# Mutating a nanobody against a Bacteroidota RNA-binding protein

The target is an RNA-binding protein from Bacteroidota.

Target sequence: MKSKIRKFEPQSVSKVLDEIIQSKALNNGITNARINELWFKLMGNNIFNYTEKISLKGKTLFVSLNNAALREELNYGKERIKKMINDQLGKETIGKVVLC

Starting nanobody, numbered sequentially along the chain: QVQLVESGGGLVQAGGSLRLSCAASGFTLRYSIVHWYRQAPGKEREWVAAISPSGALTHYADSVKGRFTISRDNAKNTVYLQMNSLKPEDTAVYYCNVINLFESDPDYDYWGQGTQVTVSA

In silico complex, binder last:
Amino acid sequence: MKSKIRKFEPQSVSKVLDEIIQSKALNNGITNARINELWFKLMGNNIFNYTEKISLKGKTLFVSLNNAALREELNYGKERIKKMINDQLGKETIGKVVLC
Amino acid sequence: QVQLVESGGGLVQAGGSLRLSCAASGFTLRYSIVHWYRQAPGKEREWVAAISPSGALTHYADSVKGRFTISRDNAKNTVYLQMNSLKPEDTAVYYCNVINLFESDPDYDYWGQGTQVTVSA
Repeated sequence: MKSKIRKFEPQSVSKVLDEIIQSKALNNGITNARINELWFKLMGNNIFNYTEKISLKGKTLFVSLNNAALREELNYGKERIKKMINDQLGKETIGKVVLC
Repeated sequence: QVQLVESGGGLVQAGGSLRLSCAASGFTLRYSIVHWYRQAPGKEREWVAAISPSGALTHYADSVKGRFTISRDNAKNTVYLQMNSLKPEDTAVYYCNVINLFESDPDYDYWGQGTQVTVSA
């Protein structure tokens, strides 16, 4: 018997290109697209059909959910969600998660 | 010791039913989103169903909607997949995947070893 435990992994990329992109693209479209991808991995490919939009403003990640029950179910996990995404980005990009 | 164990697979004729179980030990499922995936030989792993921590929200792939039902019993720390009207195309190894939102646990992404389901024509 074996059990698989894993954390979210960053994409495999050229380290030089990554450094250039991250330094020039902070808080822009590339960062937002990366976070959107990570949200899907955490929540299972947006299969609940309840995520309307995701936006990062400053260090606050806003996730708009169109289902109040899901908001409540996830609300106690906001710090874990923050940690999961930051771990995959390799730095503390997100300081706070707001489910709205 | 953290474990996630699927069971309930087997050989069944088309049109039959099976109930899969995914039981956790060493951590609680009550704060987890749980998914079922399946993988047929030579194919990529395919998402099948999902259930929210409370069990109030469920979602299914189009290929299984109306035939499969995901449910959970948090008191037994177990998630179930009831599979009805089985078809040969449902033949695969079925895996449960747990995304654990409980802040105190050291890890948040767990996979079981899988259970084989074989549907004969």

Nothing here was tested at the bench: all structures and all effects on binding are a model's predictions.

## The loops facing target Glu73 and Arg80

What do S52Y and N100D together do to affinity for the target?

Prediction: They reduce it, so the starting design remains the reference. Binder Ser52 in CDR2 hydrogen-bonds to target Glu73, while Asn100 in CDR3 only grazes target Arg80. The mutant cannot be placed reliably, so its contacts are unknown. Tyrosine may be too bulky for the serine's site, though N100D could also be responsible.

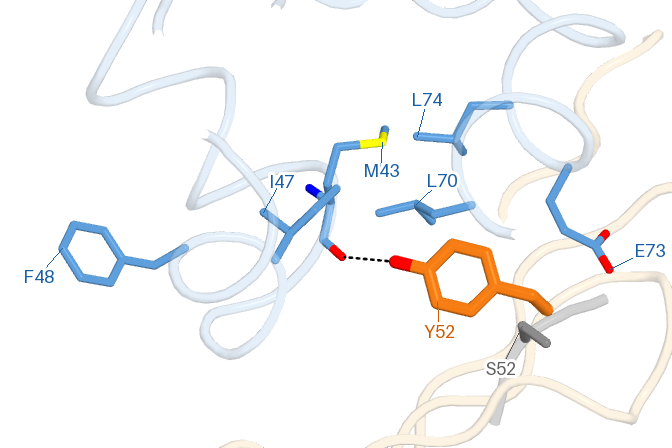
S52Y near target Met43, Leu70 and Glu73, with the old side chain gray, the new one orange and target residues blue. Here and below, any dashes link polar atoms that lie close in one sampled model; the text counts only contacts that most of the models share.

Is the I33F, F102K mutant affinity-enhancing, affinity-reducing or neutral?

Prediction: Affinity-enhancing, and it becomes the reference. In CDR1, Ile33 hardly reaches target Met43 and Leu74, whereas Phe33 lies against both and adds Leu70. The larger ring plausibly fills this hydrophobic patch better. In CDR3, Lys102 keeps the backbone hydrogen bond to target Arg80. The binder also shifts, and its Asn100 gains a backbone bond to that arginine.

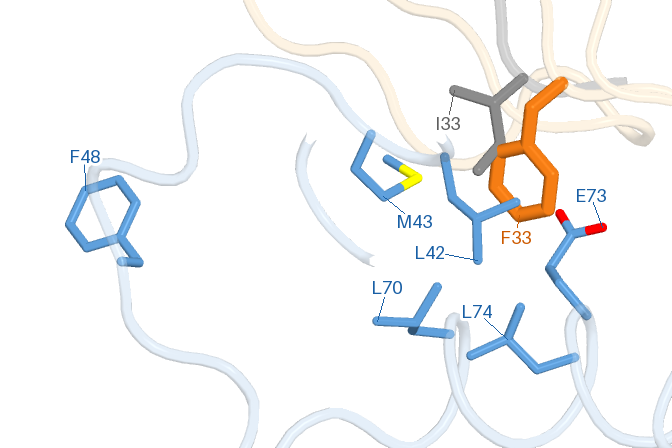
I33F among target Met43, Leu70 and Leu74.

Do H35W, I99V and E103Y compromise recognition of the target?

Prediction: Yes, recognition suffers. In the reference, binder His35 hydrogen-bonds to the backbone of target Leu42, Ile99 rests against target Leu42 and Met84, and Glu103 meets target Glu79 and Arg80. No dependable arrangement emerges for the mutant. Tryptophan might crowd the histidine's site and valine might underfill the isoleucine's, but neither is tested alone.

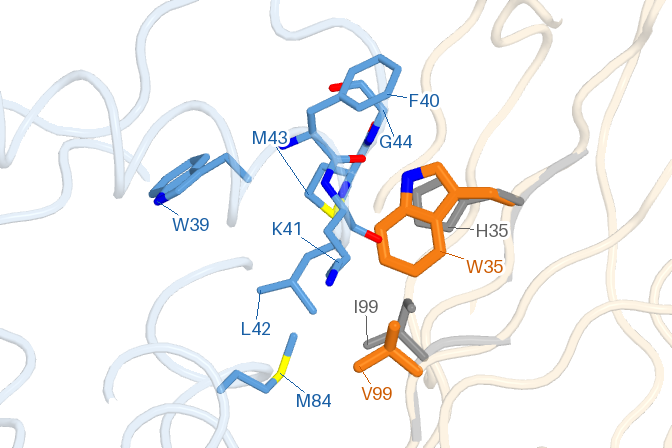
H35W and I99V, laid onto the reference pose, near target Leu42, Met43 and Met84.

## CDR3 beside target Glu79

Is the combination of P53T and E103D deleterious to binding?

Prediction: No, it is about neutral, and the reference is unchanged. In CDR2, Thr53 hydrogen-bonds to target Glu73, which Pro53 only brushed. Asp103 draws back from the like charge of target Glu79 but gives up Glu103's packing and backbone bond to target Arg80. Binder Asp109 gains a salt bridge to target Lys41, while Asn100 loses its Arg80 bond. Gains and losses may simply cancel.

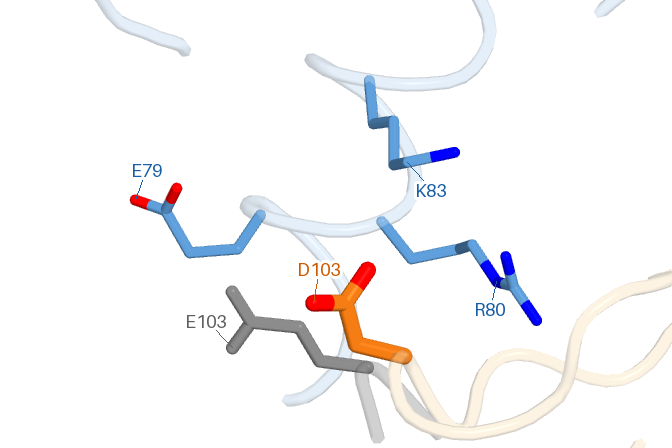
E103D beside target Glu79, Arg80 and Lys83.

How does affinity respond to N100S with E103L?

Prediction: It rises, and this mutant is the new reference. Binder Leu103 removes the negative charge beside target Glu79, nestles against Glu79, Arg80 and Lys83, and keeps the backbone bond to Arg80. Those charged residues have long carbon stems, which probably suit leucine. Ser100 loses Asn100's bond to target Arg80 and Ile99 loses packing, but binder Pro53, Leu57 and His59 gain contacts with target Glu73, Asn67 and Asn46, respectively.

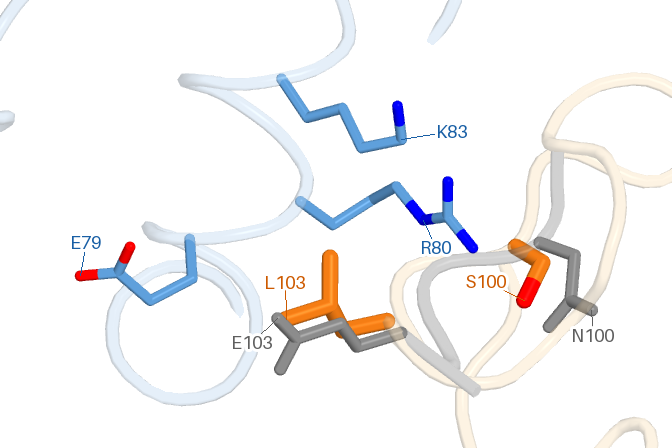
E103L and N100S, with target Glu79, Arg80 and Lys83.

## Around target Met43, Leu70 and Tyr76

Would you class the F33L, A56K mutant as affinity-enhancing, affinity-reducing or neutral?

Prediction: Affinity-reducing. Binder Phe33 contacts target Leu42, Met43, Leu70 and Leu74, but Leu33 retains only Met43. In CDR2, Lys56 merely skims target Glu73, much as alanine did, and forms no salt bridge. The binder moves, and its His35 loses hydrogen bonds to the backbone of target Lys41 and Leu42. Leucine seems too small to replace the ring.

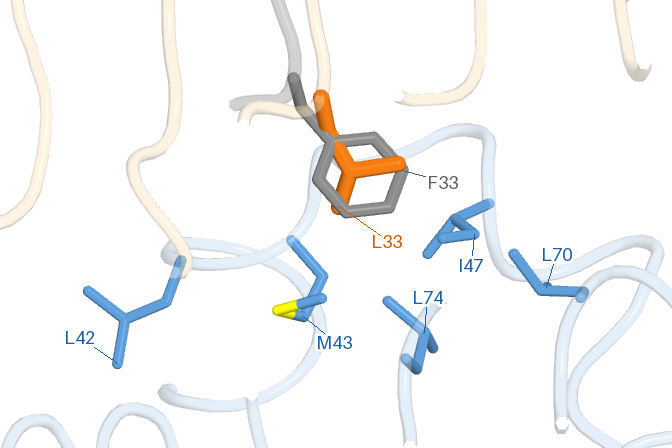
F33L among target Leu42, Met43, Leu70 and Leu74.

Is recognition compromised by Y31F, S100T and K102R?

Prediction: Yes, severely. In CDR1, Phe31 leans on target Tyr76 as tyrosine did, and Thr100 stays marginal like serine. Arg102, however, loses Lys102's backbone bond to target Arg80, perhaps because the loop rearranges. Binder His35 and Leu57 also leave target Met43, and Pro53 leaves Glu73. Added packing by binder Phe33 and Ile99 apparently does not compensate.

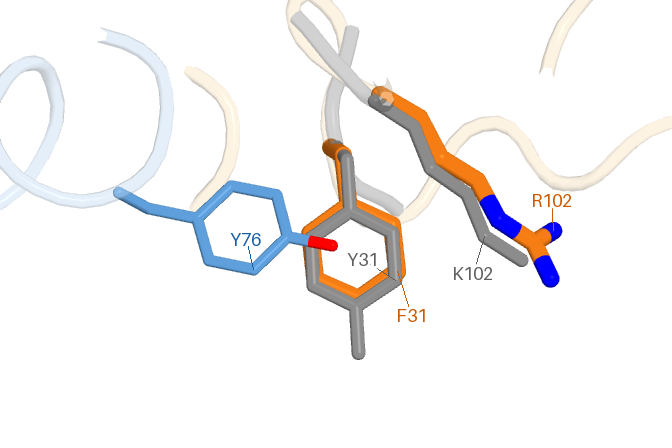
K102R and Y31F, with target Tyr76.

Are S54G and Y108F together deleterious to binding?

Prediction: Yes, strongly deleterious. Each removes a hydroxyl group. In CDR2, Gly54 keeps the backbone bond to target Glu73 but loses serine's side-chain bond. In CDR3, Phe108 still contacts target Met84 but trades Arg80 for Leu42. Binder His35 and His59 lose hydrogen bonds as well. Either hydroxyl could matter, since the two go together.

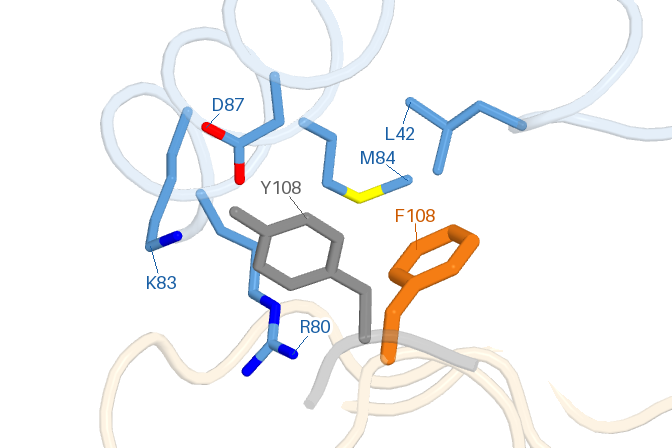
Y108F near target Leu42, Arg80 and Met84.

What happens to affinity with S52L and S100N?

Prediction: It falls. Binder Ser52 sits against target Met43 in this reference, whereas Leu52 reaches Ala69, Leu70 and Glu73. Asn100, like serine, makes only glancing contact with target Arg80. The binder shifts, costing Phe33 its contact with target Leu42 and His35 its bonds to the target backbone. A larger residue at 52 may gain local packing by displacing its neighbours.

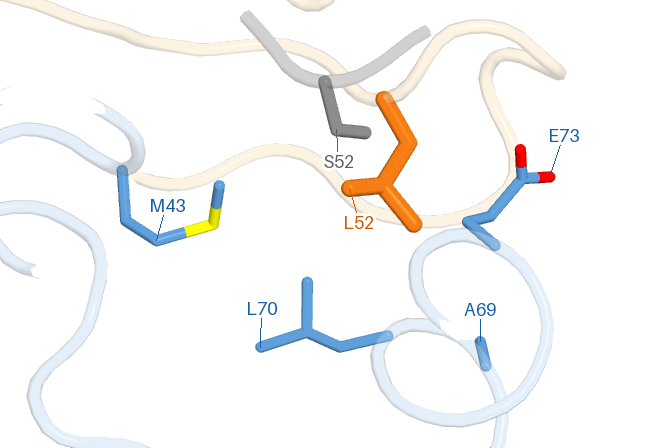
S52L near target Met43, Ala69, Leu70 and Glu73.

Does the Y31L, L57V mutant count as affinity-enhancing, affinity-reducing or neutral?

Prediction: Affinity-reducing. Binder Leu31 scarcely meets target Tyr76, where the aromatic ring had rested. In CDR2, Leu57 spans target Met43, Tyr50, Asn67 and Leu70, while the shorter Val57 reaches only Tyr50. The pose changes, and binder His59 loses its hydrogen bond to target Tyr50. Both mutations shrink a side chain, so lost packing is a likely cause.

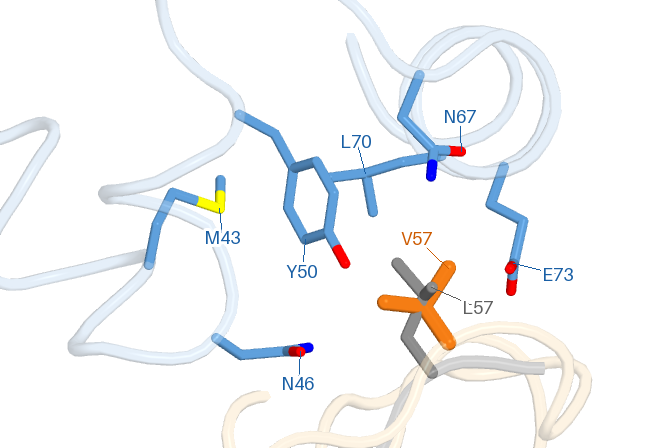
L57V near target Met43, Tyr50, Asn67 and Leu70.

## Around target Lys41

Do S100R and D109T impair recognition of the target?

Prediction: Yes, greatly. In CDR3, Thr109 cannot replace Asp109's salt bridge to target Lys41 and makes no lasting contact. Arg100 adds a positive charge near target Arg80 while touching it only lightly. The binder repositions, and its His35 loses bonds to the target backbone. The charge changes may both be unfavorable beside these basic residues.

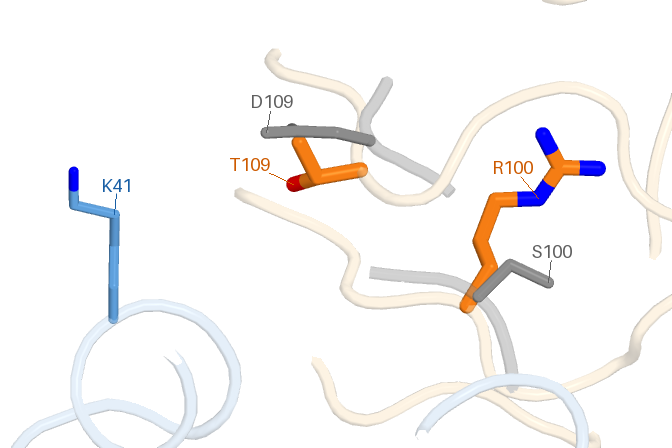
S100R and D109T, with target Lys41.

Is the set Y31F, P53V and D109N deleterious to binding?

Prediction: Yes, markedly so. Binder Phe31 preserves the contact with target Tyr76, and Val53 adds a backbone bond to target Glu73 that proline could not donate. Uncharged Asn109 loses the salt bridge to target Lys41, and in the shifted pose binder Phe33 leaves target Leu42 and Met43. Both mutants lacking Asp109 fare badly, suggesting that its charge helps this reference.

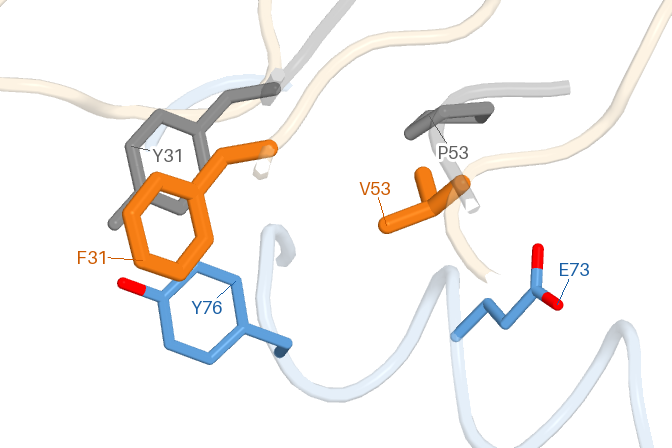
P53V and Y31F beside target Glu73 and Tyr76.

What effect do Y31F, A50E and I99M have on affinity?

Prediction: They raise it, and all three pass into the new reference. Binder Phe31 stays on target Tyr76. In CDR2, Glu50 presses against target Asn46, whereas Ala50 only grazed Met43. Met99 exchanges Ile99's contact with target Lys41 for Met43 and Met84, hydrophobic partners that may suit its flexible chain. As the binder shifts, Phe33 swaps target Leu42 and Met43 for Ile47. Y31F also appears in two much poorer mutants, so no mutation here can be judged alone.

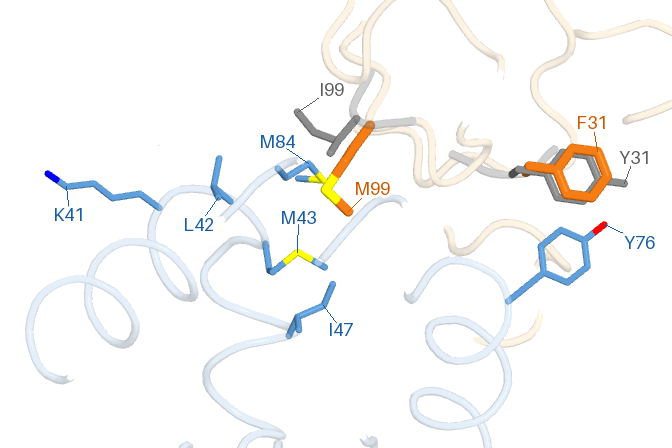
I99M and Y31F, with target Lys41, Met43, Tyr76 and Met84.

## The helical face from target Leu70 to Arg80

Is the F33I, S52G, D107N mutant best classed as affinity-enhancing, affinity-reducing or neutral?

Prediction: Affinity-reducing, by a wide margin. In the reference, binder Phe33 fits against target Ile47, Leu70 and Leu74, Ser52 hydrogen-bonds to target Glu73, and Asp107 in CDR3 just brushes target Arg80. The mutant finds no convincing placement. Removing both the ring and the hydroxyl plausibly weakens two neighbouring anchors.

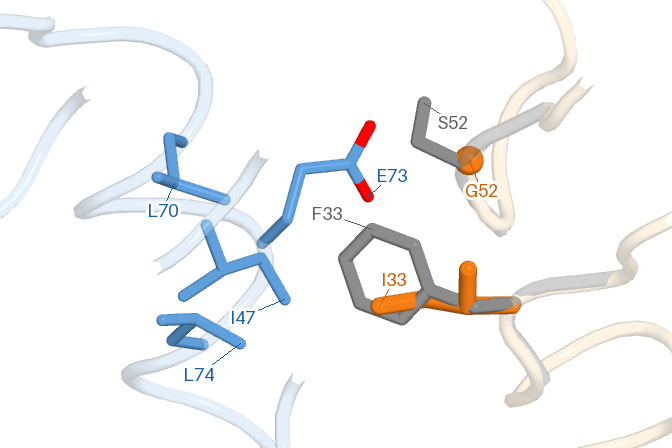
F33I and S52G, laid onto the reference pose, near target Ile47, Leu70, Glu73 and Leu74.

Do F33I, K102S and L103E compromise recognition?

Prediction: Yes, badly. The mutant's position on the target is too uncertain to assign contacts. It gives up the binder's Phe33 ring and changes both Lys102 and Leu103, whose backbones bond to target Arg80. Glu103 would also restore a like charge beside target Glu79. The result is consistent with the earlier gains from Phe33 and Leu103, without isolating either.

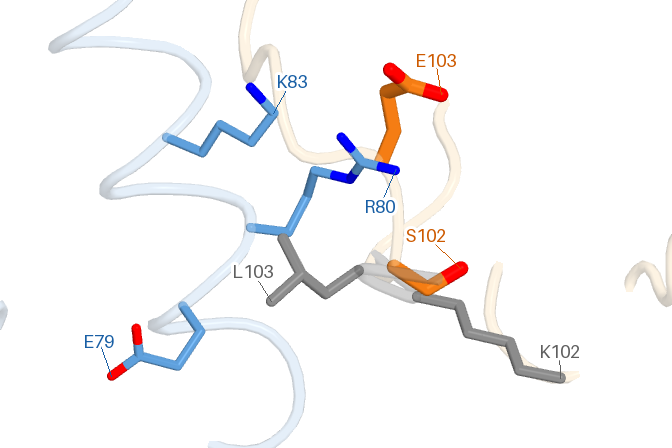
L103E and K102S, laid onto the reference pose, beside target Glu79, Arg80 and Lys83.

Is pairing E50Q with P53R deleterious to binding?

Prediction: Yes, highly deleterious. Binder Gln50 hydrogen-bonds to target Asn46, which Glu50 simply lay against. Arg53 keeps proline's contact with target Glu73 and adds hydrogen bonds and a salt bridge. These contacts look favorable and do not explain the drop.

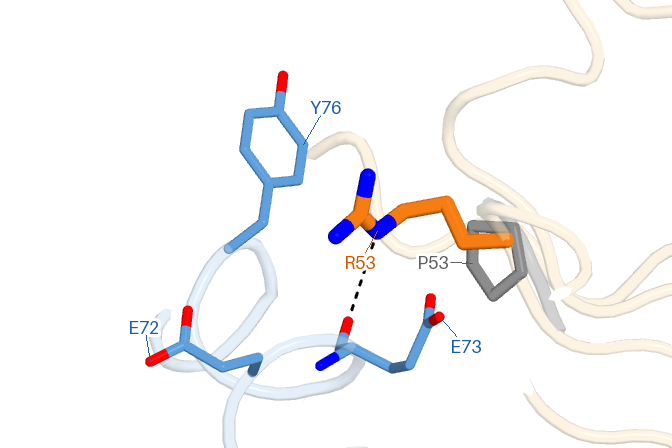
P53R near target Glu72, Glu73 and Tyr76.

What do E50H, K102W and Y108F do to affinity?

Prediction: They reduce it sharply. In the reference, binder Glu50 contacts target Asn46, Lys102 bonds through its backbone to target Arg80, and Tyr108 covers target Leu42, Arg80 and Met84. The mutant has no trustworthy bound structure, so the cause is unclear. Y108F and the replacement of Glu50 have each now featured in two large declines, always alongside other mutations.

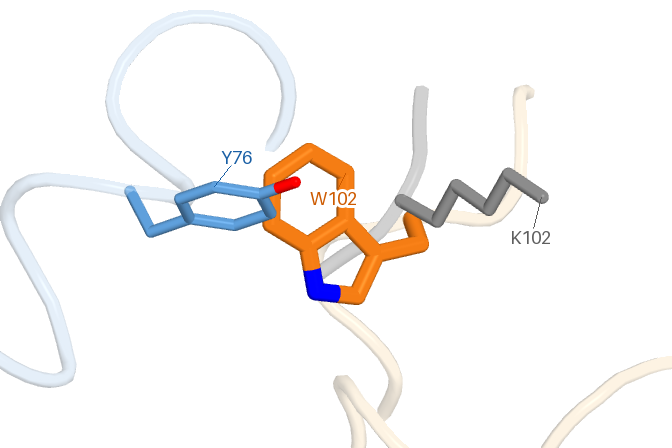
K102W, laid onto the reference pose, near target Tyr76.

How would you classify the F31L, D105T mutant: affinity-enhancing, affinity-reducing or neutral?

Prediction: Affinity-reducing, so the reference stands. Binder Leu31 still contacts target Tyr76, and Thr105 in CDR3 keeps aspartate's backbone bond to target Arg80 while adding another hydrogen bond. Elsewhere, binder Ser52 and Leu57 lose packing with target Glu73 and Ala69. Losing the aromatic ring, or the negative charge near the arginine, may outweigh the extra bond.

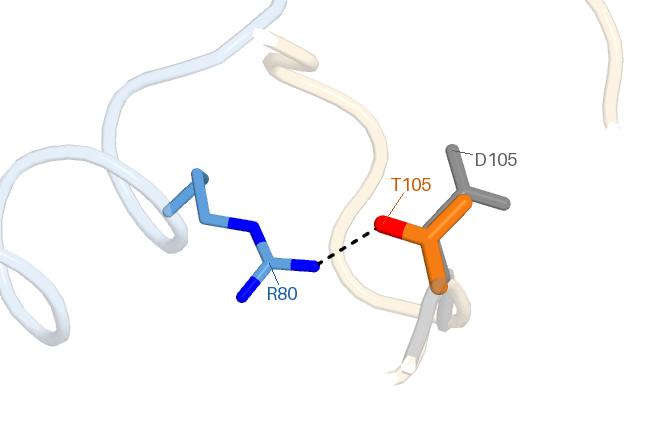
D105T beside target Arg80.

## What the target wants from a binder

The best design overall carries Y31F, I33F, A50E, I99M, N100S, F102K and E103L. It is predicted to bind far better than the starting nanobody, with moderate confidence in the modelled interface.

Final sequence: QVQLVESGGGLVQAGGSLRLSCAASGFTLRFSFVHWYRQAPGKEREWVAEISPSGALTHYADSVKGRFTISRDNAKNTVYLQMNSLKPEDTAVYYCNVMSLKLSDPDYDYWGQGTQVTVSA

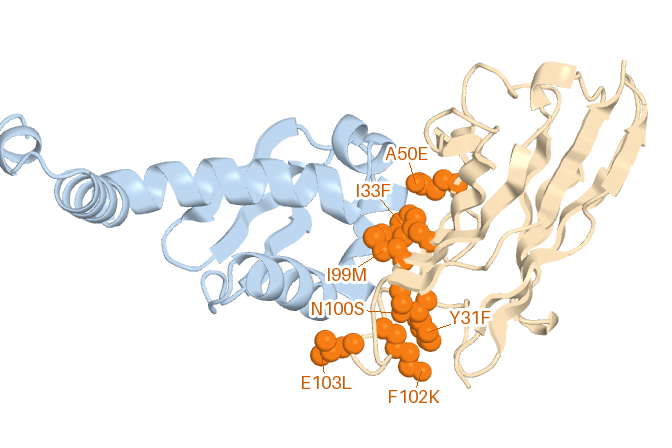
The final complex, with the target pale blue, the binder pale orange and side chains that differ from the start as orange spheres.

Every mutant combines mutations, so preferences at single positions are inferences. The predictions favor ample hydrophobic side chains on the binder: phenylalanine at 33 against target Ile47, Leu70 and Leu74, leucine at 57 near target Leu70, and an aromatic ring at 31 against target Tyr76. Methionine at 99 and tyrosine at 108 cover the patch around target Met84.

At target Glu73, they favor small hydrogen-bonding serines at binder positions 52 and 54, with proline between them. Binder Glu50 accompanies the best result, beside target Asn46. Target Arg80 takes backbone hydrogen bonds from binder positions 102, 103 and 105, and leucine at 103 appears to suit the surrounding carbon stems better than an acid next to target Glu79.

The predictions disfavor shrinking binder residues 31, 33 or 57, enlarging 52, and removing the hydroxyls at 54 and 108. They also caution against neutralizing binder Asp109 where it pairs with target Lys41. An added hydrogen bond or salt bridge is no guarantee of improvement, and each is best judged by what happens across the whole interface.